Scientist: A tryptophan stands out at one end of this site, with binder side chains gathered around it. The target is a DUF5685 family protein from Oscillibacter, and the design is a three-helix minibinder of 63 residues.

The target sequence is RAVDEPVRRRVLEQLLYHLGRWIYLVDAADDLVKDFRSGCYNPVALRYGLEQGLWTEESRRSFAATLDHSIHMMVTAYELWDFGVWTPVLEKTLYTGLFHVGKAVLDGTFRRGGNQRETQERST

The starting binder is MNKELFEKIKKLLKELESEDDPEEALEKMYEVLVEFFKKKGENSEIFKEIEKLGKEIIKKLKQ

Backbone model:
């Protein structure tokens, strides 16, 4: 029985698992301020102990490292198999696209915390 | 928070465990990625190139 099919399946499983984890984390981070304002549960806020949906320098750095870890796991899996015609798409996505989106999400959330926080929360 | 795309990935993982066509999983993964970039308002040249390349691949695969 050929060994290459079980390896390809495992590589795809690793790609999908870490892509799903990356998407979940980025979506949660993008929603931090909205979820705080609405009183809604946010898994990133809980995991990193964020107050008012705002990053500290330490939590931002730790979260960025968590995102980057998922991308690196995807890259590691990607490099174990030849995905043929999909290679240009996967390469641009894994080496550039996902990092770009993650940074934009973190930069937007961090910047917003400094400017708009009191407008929403003055209603005591 | 919108979990729709995360749930699509979880479904693909489950299908891959019992499913017979890993190449179809790649196409579906690409479609989830594009939908995600569009929802985030991504309009960079990097994203435009990714979307263009994927569309060309899918067109060839449907021959």
């Amino acid at each position: 029985r050929a060994v290459d099919e079980p390896v390809r399946r495992r590589v795809l499983e690793q790609l999908l698992y870490h892509l799903g984890r990356w998407i979940y984390l980025v979506d949660a981070a993008d929603d931090l301020v909205k979820d705080f304002r609405s009183g809604c549960y946010n898994p990133v806020a809980l995991r990193y102990g964020l107050e008012q949906g705002l990053w500290t320098e330490e939590s931002r750095r730790s979260f960025a490292a968590t995102l980057d870890h998922s991308i690196h796991m995807m890259v590691t899996a990607y490099e174990l198999w030849d995905f043929g015609v999909w290679t240009p798409v996967l390469e641009k996505t894994l080496y550039t696209g996902l990092f770009h989106v993650g940074k934009a999400v973190l930069d937007g959330t961090f910047r917003r915390g400094g400017n708009q926080r009191e407008t929403q929360e003055r209603s005591t | 928070m919108n979990k729709e795309l995360f749930e699509k990935i979880k479904k693909l993982l489950k299908e891959l465990e019992s499913e017979d066509d890993p190449e179809e999983a790649l196409e579906k993964m690409y479609e989830v990625l594009v939908e995600f970039f569009k929802k985030k308002g991504e309009n960079s040249e990097i994203f435009k190139e990714i979307e263009k390349l994927g569309k060309e691949i899918i067109k060839k695969l449907k021959q």

How do they fit together?

Colleague: Every structure and binding effect here is inferred by computation, and none is measured. That tryptophan is target Trp86, which meets binder helices 2 and 3. Binder helix 1 follows the target helix bearing Leu16, Gly20 and Tyr24. Each mutant is compared with the parent sequence, meaning the best binder so far.

Scientist: What does p.Leu26Met do?

Colleague: It is predicted to be neutral, so the parent sequence stays. In helix 2, the leucine rests against target Leu12, Phe83 and Trp86. Methionine keeps both aromatic partners and trades target Leu12 for Leu90, apparently an even exchange of hydrophobic contacts.

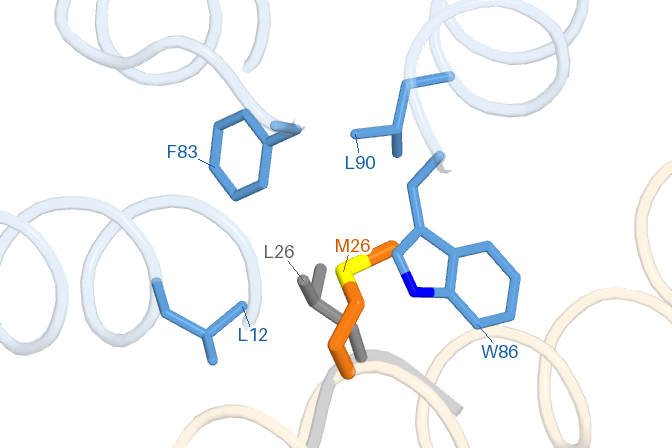
The p.Leu26Met site, with the old side chain gray, the new one orange, and target Leu12, Phe83, Trp86 and Leu90 blue. Throughout, dashed lines are the polar contacts of just the one model drawn; only those that persist from model to model count as bonds in the text.

Scientist: And p.Glu17Gln, in helix 1?

Colleague: Predicted binding is about the same, and the mutation is left behind. Glutamate only grazes target Glu13, while glutamine brushes target Arg9 and Glu13. The contact may be too light for removing the charge to matter.

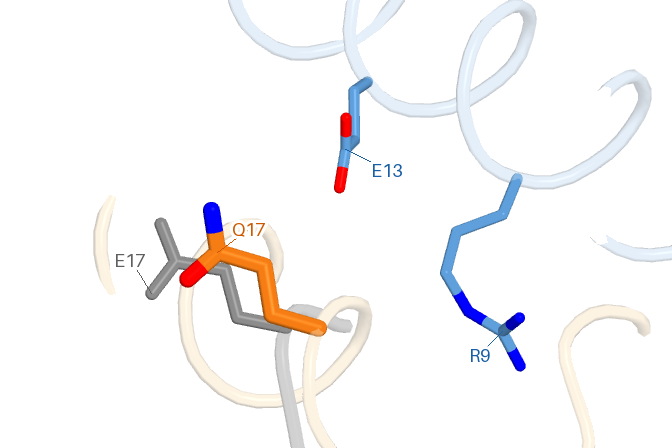
Binder p.Glu17Gln beside target Arg9 and Glu13.

Scientist: What about p.Leu16Phe with p.Leu26Lys?

Colleague: The pair is predicted to be strongly deleterious and is discarded. Binder Leu16, in helix 1, lies against target Arg9, Leu12 and Glu13, with a backbone hydrogen bond to Arg9. The mutant cannot be placed reliably, so its contacts are unknown. Burying a charge in the hydrophobic patch that accepts leucine or methionine at binder position 26 is a plausible cause, but neither mutation is tested alone.

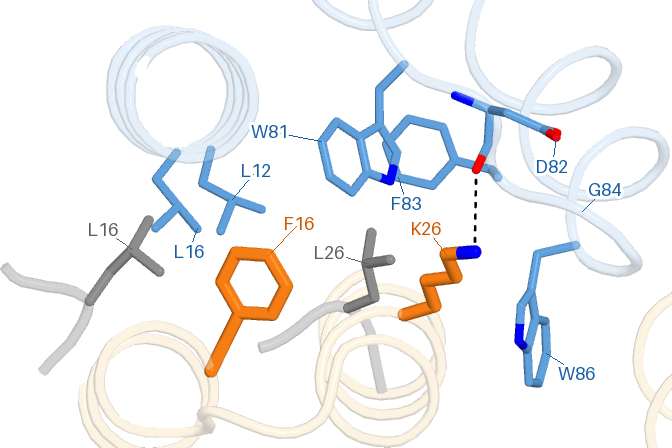
Binder p.Leu16Phe and p.Leu26Lys, with target residues including Leu12, Leu16, Phe83 and Trp86.

Scientist: How do p.Phe6Met and p.Phe36Leu fare together?

Colleague: They are neutral in the prediction, and neither is kept. In helix 1, methionine retains the phenylalanine's contacts with target Gly20 and Tyr24 and adds Ile23. In helix 2, leucine holds target Trp22 and Ile23 but no longer reaches Val26 or Val101. Binder Phe47 gains contact with target Gly97 and His100, so gains may offset losses.

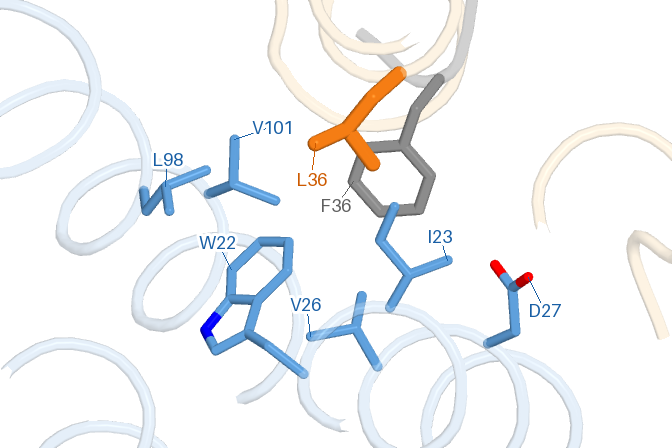
Binder p.Phe36Leu among target residues including Trp22, Ile23, Val26 and Val101.

Scientist: What happens with p.Met1Phe?

Colleague: Predicted binding hardly moves, so methionine stays. This terminal residue nestles against target Tyr24, Ala28, Asp31 and Pro43. Phenylalanine covers similar ground, adding target Tyr41 and backbone hydrogen bonds to Asp31 and Asp35. Contacts with target Leu12 and Trp86 are lost elsewhere, perhaps cancelling the gain.

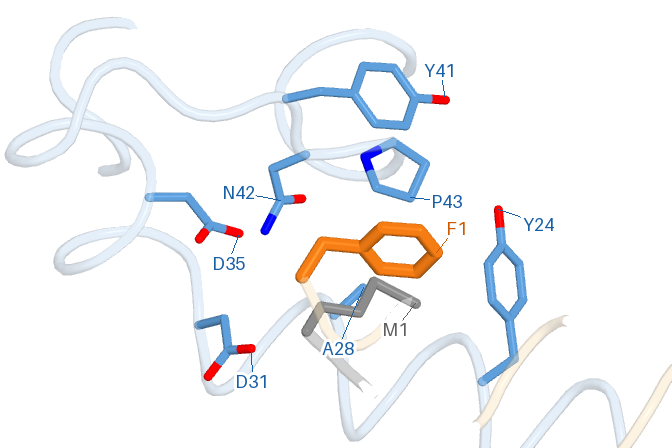
Binder p.Met1Phe with target residues including Tyr24, Asp31, Asp35, Tyr41 and Pro43.

Scientist: And p.Phe6Tyr?

Colleague: It is predicted to be beneficial, and this mutant becomes the parent sequence. Either ring lies over target Gly20 and Tyr24, where glycine's lack of a side chain leaves room. No hydrogen bond appears for the new hydroxyl. Binder Ile57 picks up target Val89 elsewhere, but the local contacts do not explain the improvement.

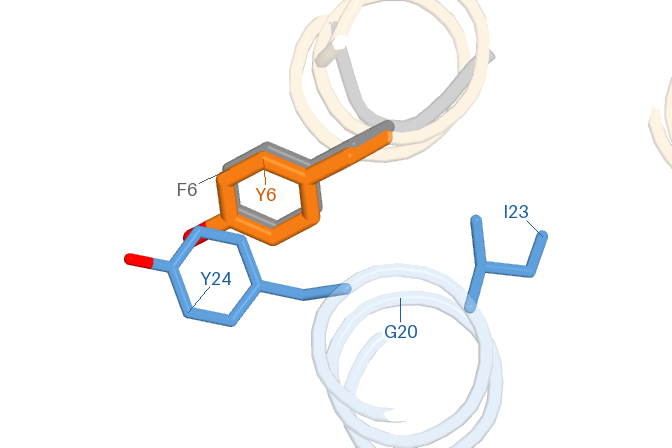
Binder p.Phe6Tyr next to target Gly20, Ile23 and Tyr24.

Scientist: What does p.Val32Phe do in helix 2?

Colleague: Predicted binding is far weaker, so valine is retained. Valine just skims target Ile23, whereas phenylalanine presses against it. Binder Leu5 and Ile9 also gain contact with that residue, while binder Met1 and Lys3 lose target Tyr24. The bulky ring may displace the start of helix 1.

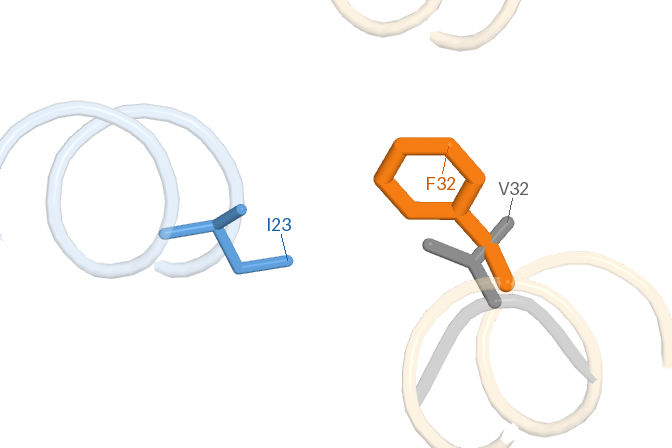
Binder p.Val32Phe beside target Ile23.

Scientist: How about p.Ile57Ala, in helix 3?

Colleague: It is about level by the score and is not adopted. Isoleucine touches target Val85, Trp86 and Val89, and alanine gives up only Val89. Binder Leu53 takes up that contact, while binder Lys60 and Leu61 meet target Val85, so neighbours may compensate.

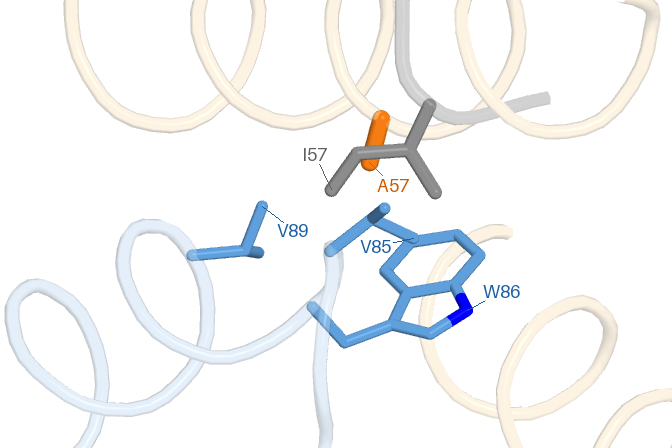
Binder p.Ile57Ala with target Val85, Trp86 and Val89.

Scientist: And p.Pro22Ala?

Colleague: The prediction is neutral, leaving the parent sequence unchanged. Proline, early in helix 2, leans on target Arg9, while alanine makes only glancing contact with target Arg8 and Leu12. The proline ring seems dispensable here.

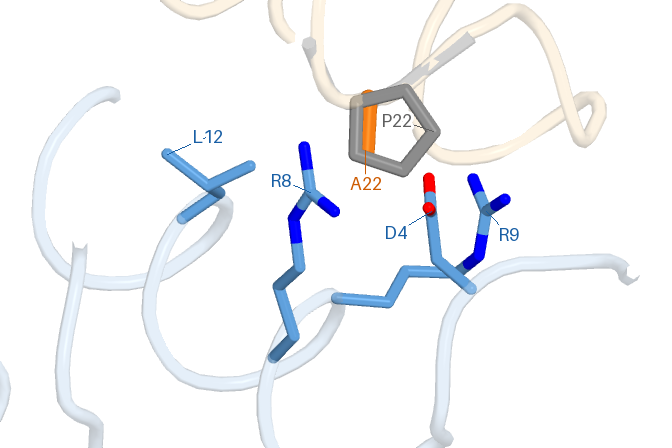
Binder p.Pro22Ala near target Asp4, Arg8, Arg9 and Leu12.

Scientist: What comes of p.Leu53Phe?

Colleague: Predicted binding is essentially unchanged, and the mutant is set aside. Both side chains sit against target Pro88 from helix 3, so the larger ring finds no new partner.

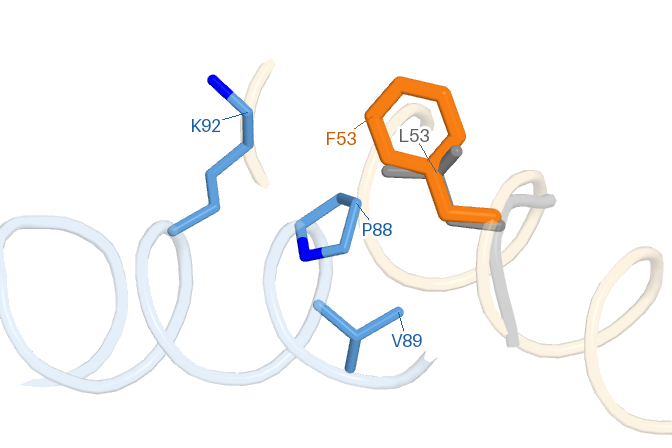
Binder p.Leu53Phe with target Pro88, Val89 and Lys92.

Scientist: What about p.Met29Phe with p.Ser44His?

Colleague: Together they are predicted to destabilize the complex, and both are dropped. In helix 2, methionine contacts target Leu16 and Leu19, and phenylalanine adds Leu15 and Leu90. In the loop, serine lightly touches target His100, while histidine has no stable partner. Binder Glu42 also loses its hydrogen bond to that target residue. Crowding by the ring or a disturbed loop could be responsible.

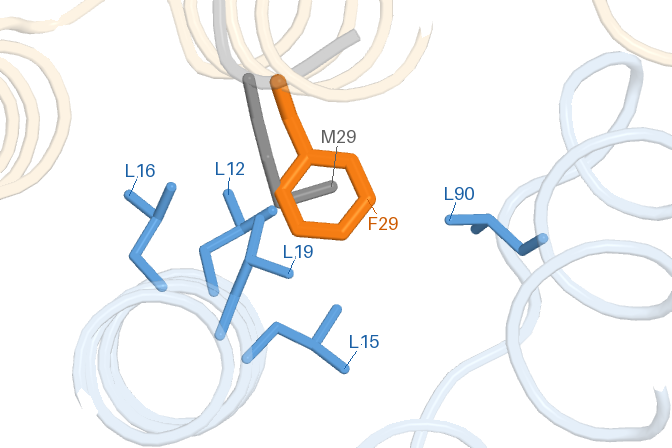
Binder p.Met29Phe among target Leu12, Leu15, Leu16, Leu19 and Leu90.

Scientist: And p.Ile50Phe with p.Leu61Gln?

Colleague: This pair is predicted to be neutral and is not carried forward. At binder position 50 in helix 3, phenylalanine keeps target Lys92 and exchanges Thr93 for Val89. Binder position 61 stays peripheral, with leucine grazing target Trp86 and glutamine grazing Val85 and Trp86, which may be why a polar residue is tolerated.

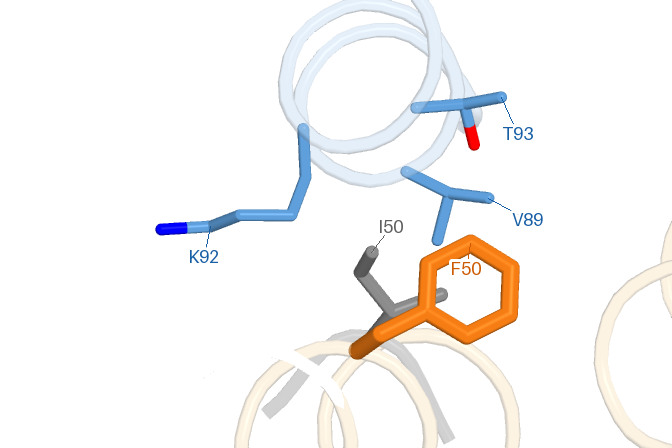
Binder p.Ile50Phe beside target Val89, Lys92 and Thr93.

Scientist: How do p.Lys39Ile and p.Lys40Ala fare?

Colleague: The mutant is far inferior by the score, so both helix 2 lysines stay. Binder Lys39 has no lasting target contact, and isoleucine scarcely reaches target Arg111. Binder Lys40, however, forms salt bridges with target Asp27 and Asp30. Alanine loses these, although it keeps contact with target Phe110 and gains a backbone hydrogen bond with Arg111. The lost charge pairing is the likely cause, though it is not isolated.

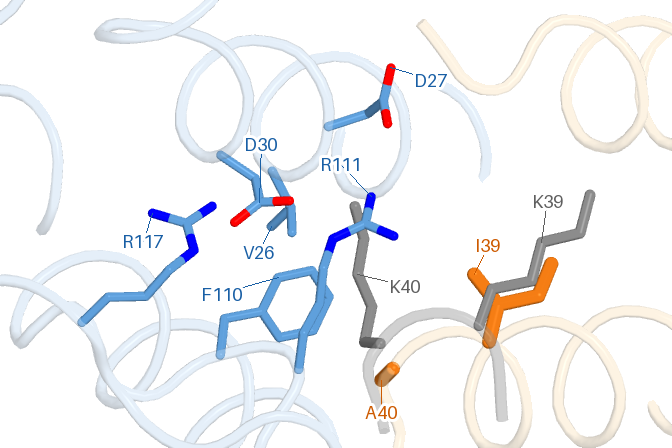
Binder p.Lys39Ile and p.Lys40Ala, with target residues including Asp27, Asp30, Phe110 and Arg111.

Scientist: What does p.Leu53Asp do?

Colleague: It is predicted to stabilize the complex and joins Tyr6 in the parent sequence. Leucine's contact with target Pro88 gives way to a salt bridge with target Lys92. Elsewhere, binder Phe36 gains target Val101 and binder Ile57 loses target Val89. Since phenylalanine makes little difference at position 53, complementary charge seems more useful there than hydrophobic bulk.

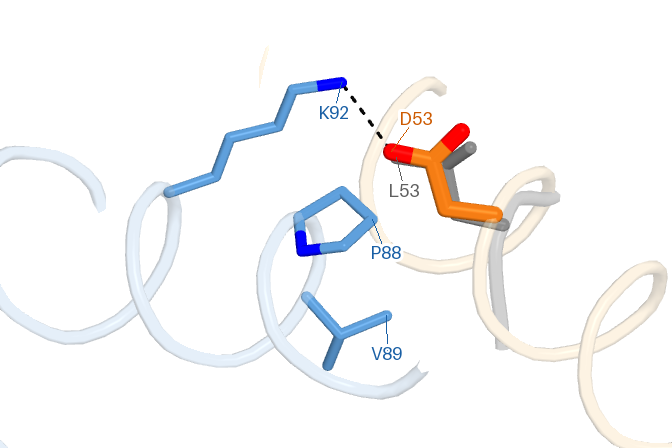
Binder p.Leu53Asp with target Pro88, Val89 and Lys92.

Scientist: And p.Ile9Met?

Colleague: Predicted binding is much the same, so isoleucine remains. From helix 1, both residues cover target Leu16, Leu19 and Gly20. Methionine extends to target Ile23, but binder Met29 loses target Leu12. Either hydrophobic shape appears adequate.

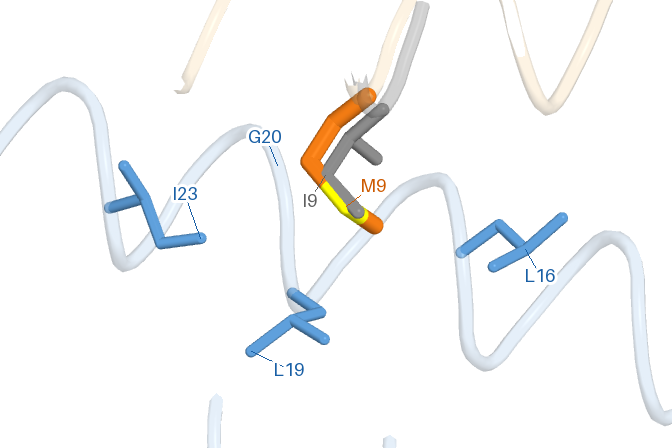
Binder p.Ile9Met against target Leu16, Leu19, Gly20 and Ile23.

Scientist: What about p.Glu7Leu with p.Leu16Tyr?

Colleague: Predicted binding is stronger, and both enter the parent sequence. Binder position 7 in helix 1 has no consistent target contact before or after. At binder position 16, tyrosine keeps target Arg9, Leu12 and Glu13 and also reaches target Leu16. The backbone hydrogen bond to target Arg9 now comes from binder Glu17, and binder Asp20 trades its own for salt bridges with target Arg8 and Arg9. These contacts point toward the tyrosine, but an indirect effect of Leu7 cannot be excluded. Tolerance of a ring here also adds to the suspicion that lysine is the problem in the p.Leu16Phe and p.Leu26Lys pair.

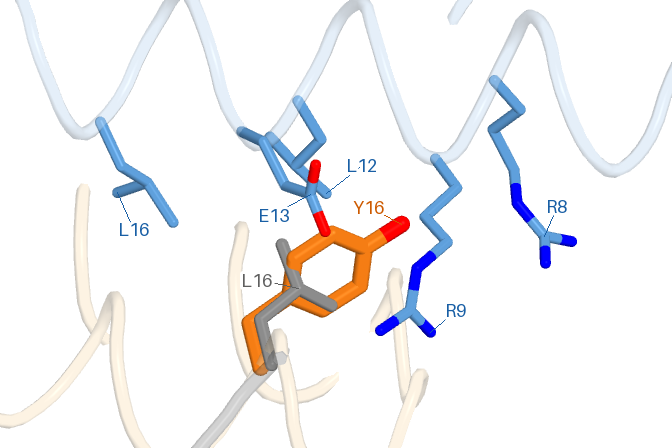
Binder p.Leu16Tyr with target Arg8, Arg9, Leu12, Glu13 and Leu16.

Scientist: Which design is best overall?

Colleague: The one carrying p.Phe6Tyr, p.Glu7Leu, p.Leu16Tyr and p.Leu53Asp. It is far superior to the start by the score, and its interface is predicted with confidence.

Its sequence is MNKELYLKIKKLLKEYESEDDPEEALEKMYEVLVEFFKKKGENSEIFKEIEKDGKEIIKKLKQ

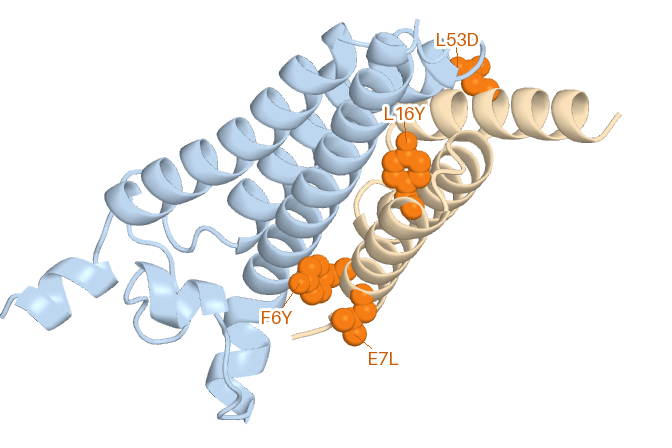
The whole final complex, with the target pale blue, the binder pale orange, and side chains that differ from the start as orange spheres.

Scientist: So what does this target want from a binder?

Colleague: The predictions favor a hydrophobic centre with matching charges around it. Binder Ile9, Leu13, Met29 and Leu33 cover the surface around target Leu16 and Leu19, binder Leu26 and Tyr30 meet target Trp86, and binder Phe36, Phe37 and Phe47 gather around target Val101. Tyrosine is favored at binder position 6, and at 16 when accompanied by Leu7. At the edges, the models favor binder Lys40 facing target Asp27 and Asp30, binder Asp53 facing target Lys92, and binder Asp20 facing target Arg8 and Arg9.

They argue against phenylalanine at binder position 32. Less certainly, because the mutations come in pairs, they also disfavor lysine at 26, phenylalanine at 29 and removing the lysine at 40. Moderately sized hydrophobic residues look the safer choice at 26, 29 and 32, since extra contact alone does not ensure stronger predicted binding.